An antibody Fv against a HypC/HybG/HupF family chaperone

The surface this antibody covers is largely nonpolar, with polar and charged groups among and around its hydrophobic side chains. It combines the target's amino terminus, several strands and their connecting loops, and a helical stretch rich in phenylalanine and glutamate. The target is a bacterial hydrogenase formation chaperone of the HypC/HybG/HupF family.

Target sequence: MCLAIPSRVVEIDEVSKTAVVETFGVKRKVSTMLLNEPLQVGDYVLIHVGFAMEKIDPEEAKKTLELFKELFPEEFEDTSGTVSNGNKR

Starting Fv: VH: EVQLVESGGGLVQPGGSLRLSCEASEILLRYYVMNWVRQAPGKGLEWVSIIIDDSYTAYADSVKGRFTISRDNSKNTMYLQMNSLRAEDTAVYYCARDSFIGVKLFWGQGTLVTVSS VL: QSVLTQPPSVSAAPGQKVTISCSGSSSDIGFFGVSWYQQLPGTAPKLLIYDDNNRKSGIPDRFSGSKSGTSATLGITGLQTGDEADYYCGTLDSGIPGRVFGGGTKLTVL

A model of the two together, with the target as the first chain:
Amino acid sequence: MCLAIPSRVVEIDEVSKTAVVETFGVKRKVSTMLLNEPLQVGDYVLIHVGFAMEKIDPEEAKKTLELFKELFPEEFEDTSGTVSNGNKR
Amino acid sequence: EVQLVESGGGLVQPGGSLRLSCEASEILLRYYVMNWVRQAPGKGLEWVSIIIDDSYTAYADSVKGRFTISRDNSKNTMYLQMNSLRAEDTAVYYCARDSFIGVKLFWGQGTLVTVSS
Amino acid sequence: QSVLTQPPSVSAAPGQKVTISCSGSSSDIGFFGVSWYQQLPGTAPKLLIYDDNNRKSGIPDRFSGSKSGTSATLGITGLQTGDEADYYCGTLDSGIPGRVFGGGTKLTVL
Repeated sequence: MCLAIPSRVVEIDEVSKTAVVETFGVKRKVSTMLLNEPLQVGDYVLIHVGFAMEKIDPEEAKKTLELFKELFPEEFEDTSGTVSNGNKR
Repeated sequence: EVQLVESGGGLVQPGGSLRLSCEASEILLRYYVMNWVRQAPGKGLEWVSIIIDDSYTAYADSVKGRFTISRDNSKNTMYLQMNSLRAEDTAVYYCARDSFIGVKLFWGQGTLVTVSS
Repeated sequence: QSVLTQPPSVSAAPGQKVTISCSGSSSDIGFFGVSWYQQLPGTAPKLLIYDDNNRKSGIPDRFSGSKSGTSATLGITGLQTGDEADYYCGTLDSGIPGRVFGGGTKLTVL
């Protein structure tokens, strides 16, 4: 089962079925074409690559993000404040 | 160092079948979105297939109905089953791992498939 | 599925600067971050730049990326003979679940 990264919705474009989301202070655009539920600014969504797939409870999203940062630090190594060591198992 | 290693390429006649494998080290493939991308001799990169989770797959129009992407999490291996092969399927086939954040791919070394009479 | 447009080739002398363009549409380059890949002869592609302008860890700062609208650019300064390779841009498309790539640019260092 693929891991999905939680992101906070900061802008919505209902016409184009897109949104701007934020993860660890970094904004990016995602497609909401596959999302089957209403979306509001401030909601948290699970992202696979470039698609929002479902909404998630904000407290669960924040817990999941802390785990992502611990388990997969290499995913953040090239952003502001990045951890350079890889996530090893 | 994380590595993706493809295997299973070779020479096959038109209409034949091959199964490609991609094994990963130091990561668990089940956590990642995975892709197959191919490159015909002297040509550019062409996306072939993606697997997002255990049940969500998609294919380029040129291979739909003939190719099947899958993975076996117990072996940490992704597969591409290629049936009804054609000459235009001749290419080096790469497995490529997506990242969790950002638009970026990490590539294996590739395996050559030659479809020829 | 859209095809990103790159010049087929570029060339420059050692020590010089070169840029490689990548043109797309509002659903790909205009929507998602752009990545750049270097493919040395006989090898697999290697990630250089992701999300328009972020260098992959370990890539020299001679390599840079930028984007304006639906066009992205890879810049390479201080050219070295070892930079001779094919360069590909790549991204996503908001209307399809797959990847889109440019046709590739052959860099020759004279």

All structures here are computed, and each effect comes from comparing predicted interfaces, with nothing measured. Binder residues carry H: for the heavy chain or L: for the light, numbered sequentially along each chain; target residues have no prefix. Each variant is made from the baseline, the best design up to that point.

At the start, CDR-H3 lays H:F100 against L3, F68, F72 and E75, and H:I101 against I5 and F76. H:V33, H:D98 and L:L92 gather around V49, while H:I52 meets H48. In CDR-L1, L:F31 covers T18, K29 and V30, and L:F32 rests against G50.

After H:D54N, H:A58Y and H:F100H, the binder is predicted to gain affinity over the starting design. In CDR-H3, histidine gives up the phenylalanine's contact with L3 but keeps the packing with F68, F72 and E75 and the backbone hydrogen bond to E75. It adds a further bond to that glutamate, as suits a ring that can both pack and donate hydrogen bonds. In CDR-H2, H:Y58 newly brushes L34 and M53, while position 54 has no steady contact with either side chain. The histidine is a plausible contributor, though its effect is not isolated. All three changes enter the baseline.

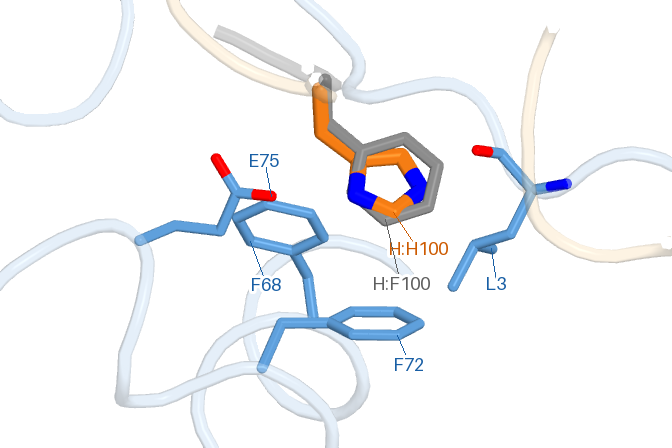
H:F100H beside L3, F68, F72 and E75, with the old side chain gray, the new one orange and target residues blue. In every panel, a dashed line is a polar contact in that particular model; only those that persist from model to model count as bonds in the text.

Seemingly, the variant with H:Y32M, H:I50Y and L:G30N has a lower predicted affinity than the baseline. H:M32 still meets F72 and H:Y50 still meets V49, while L:N30 loses the glycine's faint contact with K29. The binder shifts, however: H:Y56 moves from M53 to H48, and H:H100 loses its packing and added hydrogen bond with E75. The bulkier residue at H:50 could be responsible, but so could its companions. The changes are dropped.

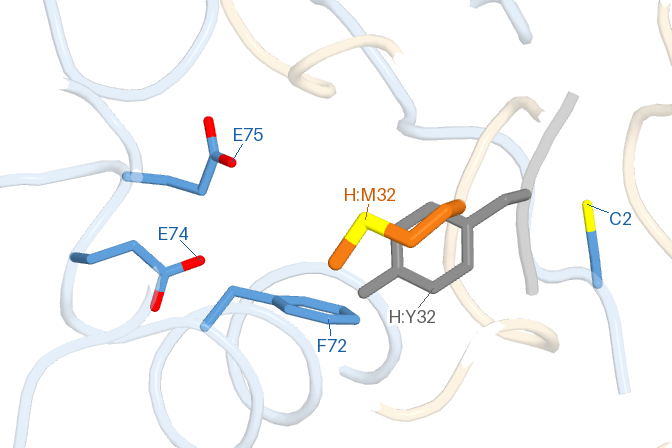
H:Y32M with target residues C2, F72, E74 and E75.

The variant with H:D53M, L:F31A and L:L92T, set against the baseline, is predicted to be a far weaker binder. The model cannot place it on the target with confidence, so its contacts are unknown. Previously H:D53 grazed C2, L:F31 covered T18, K29 and V30, and L:L92 lay against V49. Shrinking the two light-chain hydrophobes together plausibly removes too much nonpolar surface. The baseline stands.

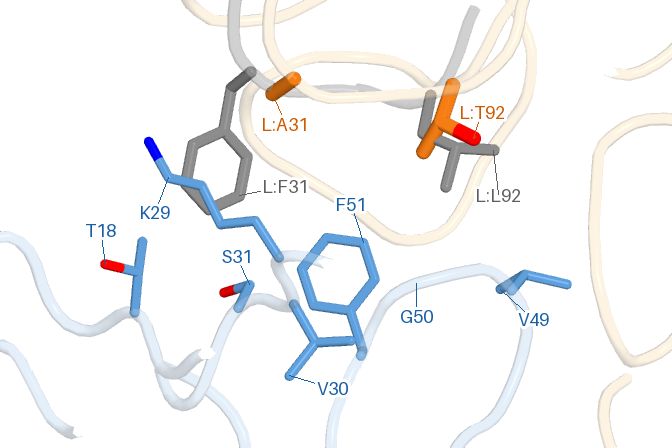
L:F31A and L:L92T near T18, K29, V30, V49 and G50.

For L:F32L, the computed call is weakened binding relative to the baseline. Phenylalanine lies against G50, whereas leucine makes no steady contact. Glycine leaves the backbone exposed, and a flat ring probably covers it better than a shorter, branched side chain can. The phenylalanine stays.

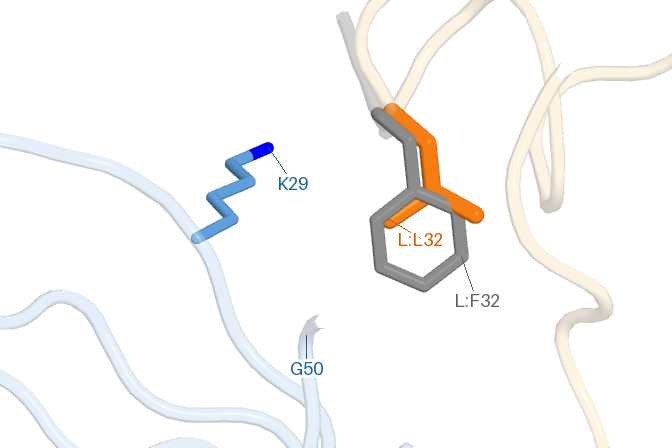
L:F32L beside K29 and G50.

Per the model, L:S94A probably does not alter affinity. Serine and alanine at this CDR-L3 position both just skim M33 and F51, so the hydroxyl appears to contribute little. Serine is retained.

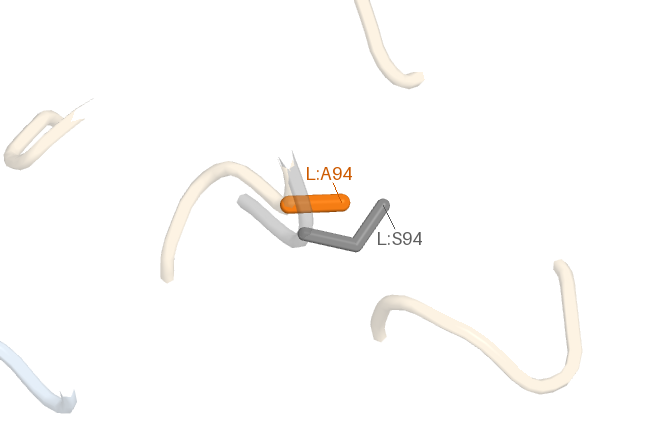
L:S94A, with no target residue near enough to be drawn.

After H:I50V, L:Y50F and L:K56R, the binder is expected to roughly match the baseline in affinity. The smaller H:V50 no longer reaches V49. Framework residue L:50, now without its hydroxyl, moves its packing from D78 to T79, and L:R56 loses the lysine's slight contact with D78. These contacts seem dispensable, unless their effects offset one another. None of the changes is kept.

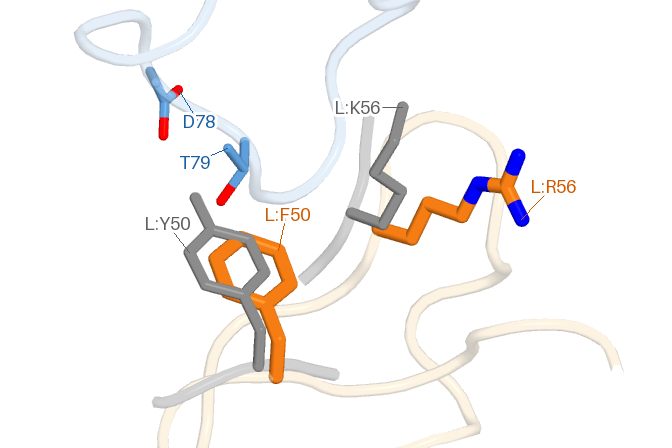
L:Y50F and L:K56R near D78 and T79.

Apparently, L:R55T, L:I96T and L:R99M together leave the predicted affinity below the baseline's. The arginines lose marginal contacts, L:55 with T79 and L:99 with V49, while L:T96 skims F51 as isoleucine did. Elsewhere, a backbone hydrogen bond that H:I101 makes to E75 in the baseline disappears. The local losses hardly explain the result, and an indirect disturbance of CDR-H3 may matter more. The variant is set aside.

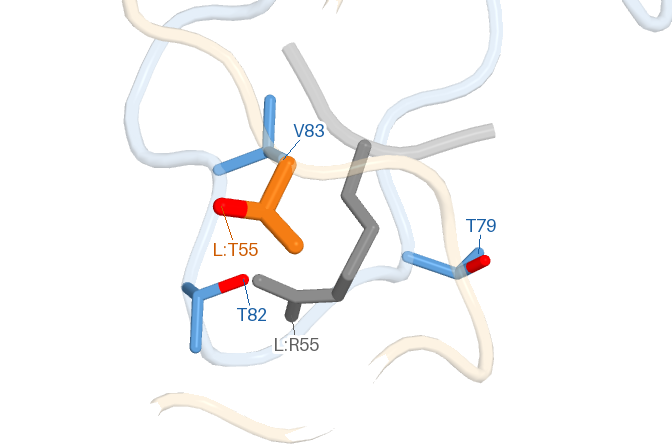
L:R55T near T79, T82 and V83.

The L:G33D variant, set against the baseline, is a stronger binder in the prediction. Glycine at this CDR-L1 position has no steady contact, whereas aspartate forms a salt bridge with R28. The gain most likely comes from pairing that strand arginine with a carboxylate, right beside the two phenylalanines of the loop. L:D33 joins the baseline.

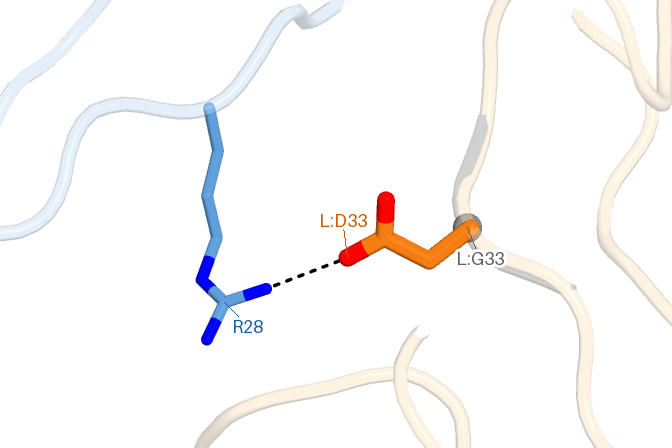
L:G33D beside R28.

With L:N54K, modelled binding is essentially unchanged. The CDR-L2 asparagine only grazes R89 at the end of the target's tail, and lysine finds no steady partner. So slight a contact seems to count for little, and asparagine remains.

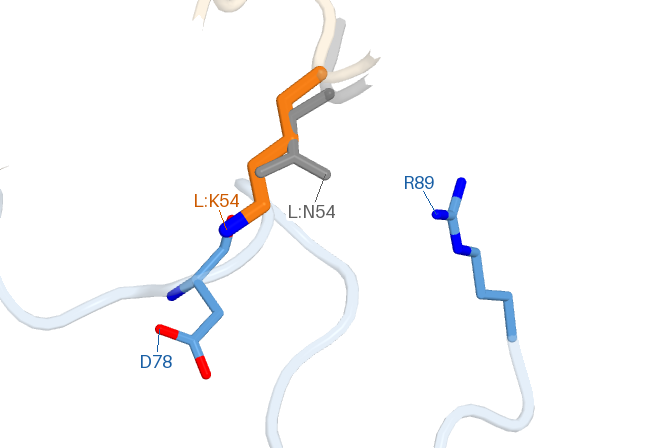
L:N54K with target residues D78 and R89.

According to the model, the combination of H:D98M, H:I101K and H:G102W probably lowers affinity by a large margin. H:I101 had nestled against I5, E75 and F76, with its backbone bonded to E75. Lysine loses all of this and brings a positive charge close to R28. H:W102 reaches I47 and G50 where glycine only brushed R28, H:M98 keeps the contact with V49, and the binder shifts. Lost hydrophobic packing and charge repulsion are likely causes, though the large tryptophan may also distort the loop. All three are discarded.

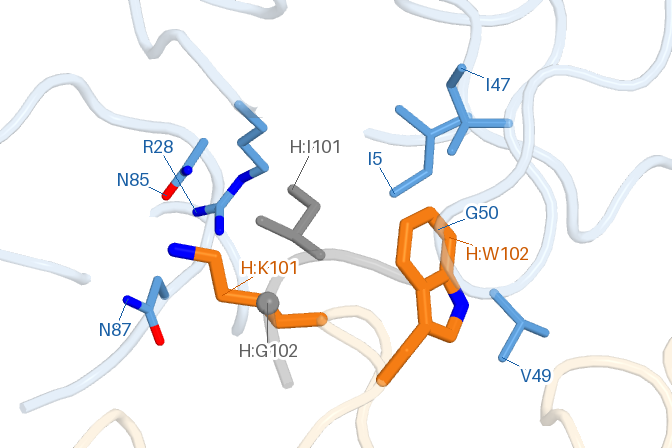
H:I101K and H:G102W among I5, R28, I47, V49 and G50.

After H:Y32D, H:Y56R and H:Y58F, the binder is predicted to lose affinity relative to the baseline. H:Y32 had lain against F72 and H:Y56 against M53; their charged replacements only graze those residues and, respectively, C2 and H48. H:F58 loses a light touch on L34, and H:V33 no longer packs with V49. Charged groups are probably poor substitutes for rings beside these nonpolar partners. The tyrosines stay.

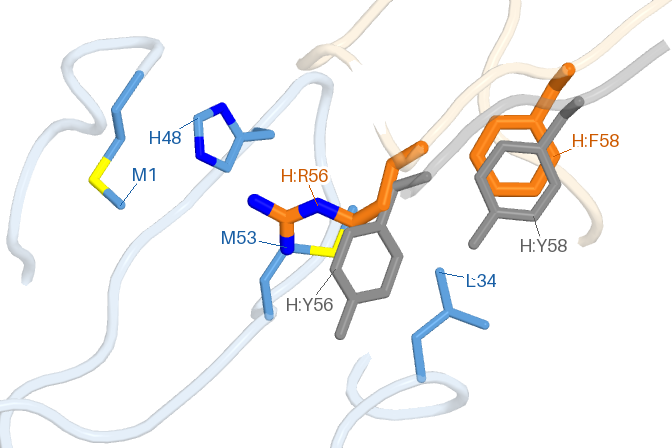
H:Y56R and H:Y58F near L34, H48 and M53.

The H:V33D variant appears to have a higher computed affinity than the baseline. Valine in CDR-H1 touches only V49. Aspartate retains that contact, packs against H48 and hydrogen bonds to it. A carboxylate can be costly beside nonpolar residues, but here the histidine offers a partner that probably repays that cost. H:D33 is carried forward.

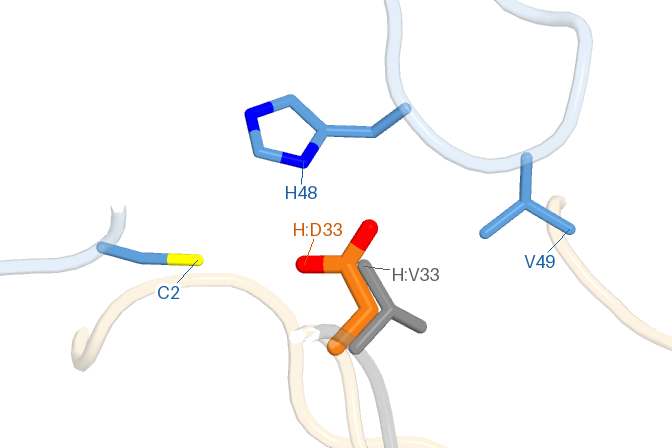
H:V33D beside C2, H48 and V49.

The variant with L:N54K, L:G95N and L:I96A, compared with the baseline, is predicted to be an about equivalent binder. Lysine again lacks a steady partner, where asparagine brushes the tail from T79 to T82. In CDR-L3, position 95 skims M33 and F51, and position 96 skims F51, both before and after. These edges seem tolerant, and the baseline is left as it is.

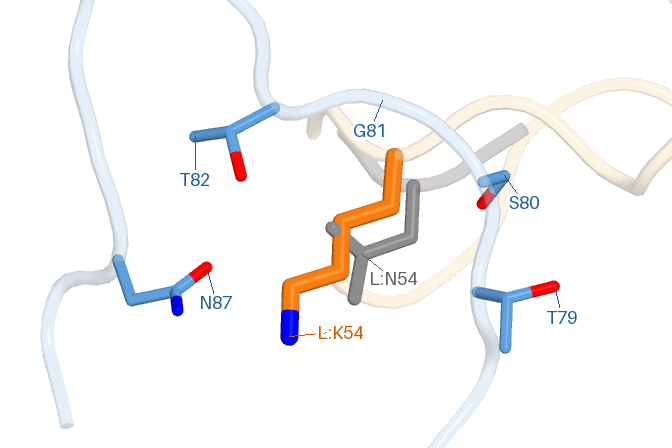
L:N54K near T79, S80, G81 and T82.

For H:D33N, H:N54T and L:G98N, the predicted call is greatly weakened binding. H:N33 keeps the hydrogen bond to H48 and the contact with V49, but no longer packs against H48. H:54 has no steady contact either way, and L:N98 loses the glycine's faint touch on V49. These small differences do not explain so large a fall. The charge at H:33 may matter, or CDR-L3 may need its flexible glycine. None of the changes is adopted.

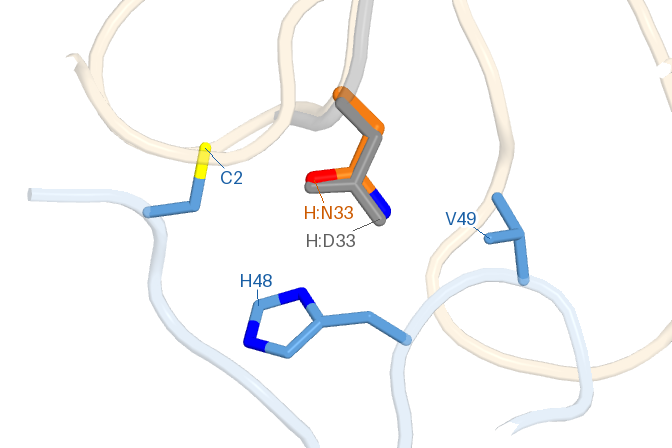
H:D33N beside C2, H48 and V49.

Per the model, the set of H:R30S, H:I52L and H:D53S probably boosts affinity. In CDR-H2, H:S53 exchanges the aspartate's packing against C2 for a hydrogen bond to the backbone of L3, and H:L52 meets H48 as isoleucine did. H:S30 gives up slight contacts with M1 and L3, and H:I50 loses touch with V49. A small hydroxyl is well suited to an exposed backbone, although the credit cannot be divided among the three. All are kept.

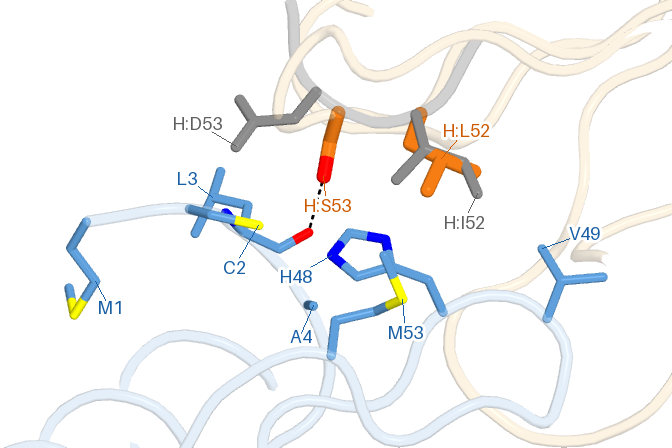
H:D53S and H:I52L near C2, L3, H48 and V49.

The best design therefore carries H:R30S, H:V33D, H:I52L, H:D53S, H:D54N, H:A58Y, H:F100H and L:G33D. Its predicted binding is far better than that of the starting Fv, and its interface is modelled with confidence.

Final Fv: VH: EVQLVESGGGLVQPGGSLRLSCEASEILLSYYDMNWVRQAPGKGLEWVSIILSNSYTYYADSVKGRFTISRDNSKNTMYLQMNSLRAEDTAVYYCARDSHIGVKLFWGQGTLVTVSS VL: QSVLTQPPSVSAAPGQKVTISCSGSSSDIGFFDVSWYQQLPGTAPKLLIYDDNNRKSGIPDRFSGSKSGTSATLGITGLQTGDEADYYCGTLDSGIPGRVFGGGTKLTVL

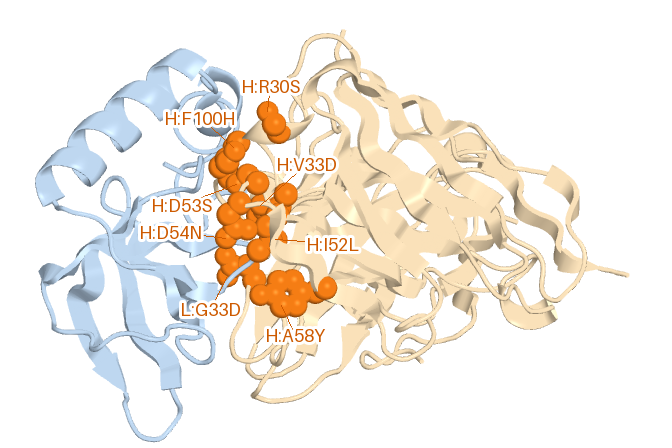
The whole final complex, with the target pale blue, the binder pale orange and side chains that differ from the start as orange spheres.

For this target, the predictions favor nonpolar coverage combined with well-placed polar partners. The clearest preferences, each shown by a lone change, are aspartate at L:33 for R28, aspartate at H:33 for H48, and an aromatic ring at L:32 over G50. Grouped changes support histidine at H:100 between the helix phenylalanines and E75, a hydrophobe at H:101 for I5 and F76, and serine at H:53 for the L3 backbone. They also argue for keeping rings at L:31, H:32 and H:56, and leucine at L:92 against V49.

The predictions disfavor shrinking those hydrophobes, placing positive charge near R28, and putting charged residues in place of the rings beside F72 and M53. Variants that disturb the bonds between CDR-H3 and E75 also fare worse. The changes tried at L:54 and at L:94 to L:96 offer little on their own showing, so the design effort is better spent on unpaired polar groups next to the hydrophobic contacts.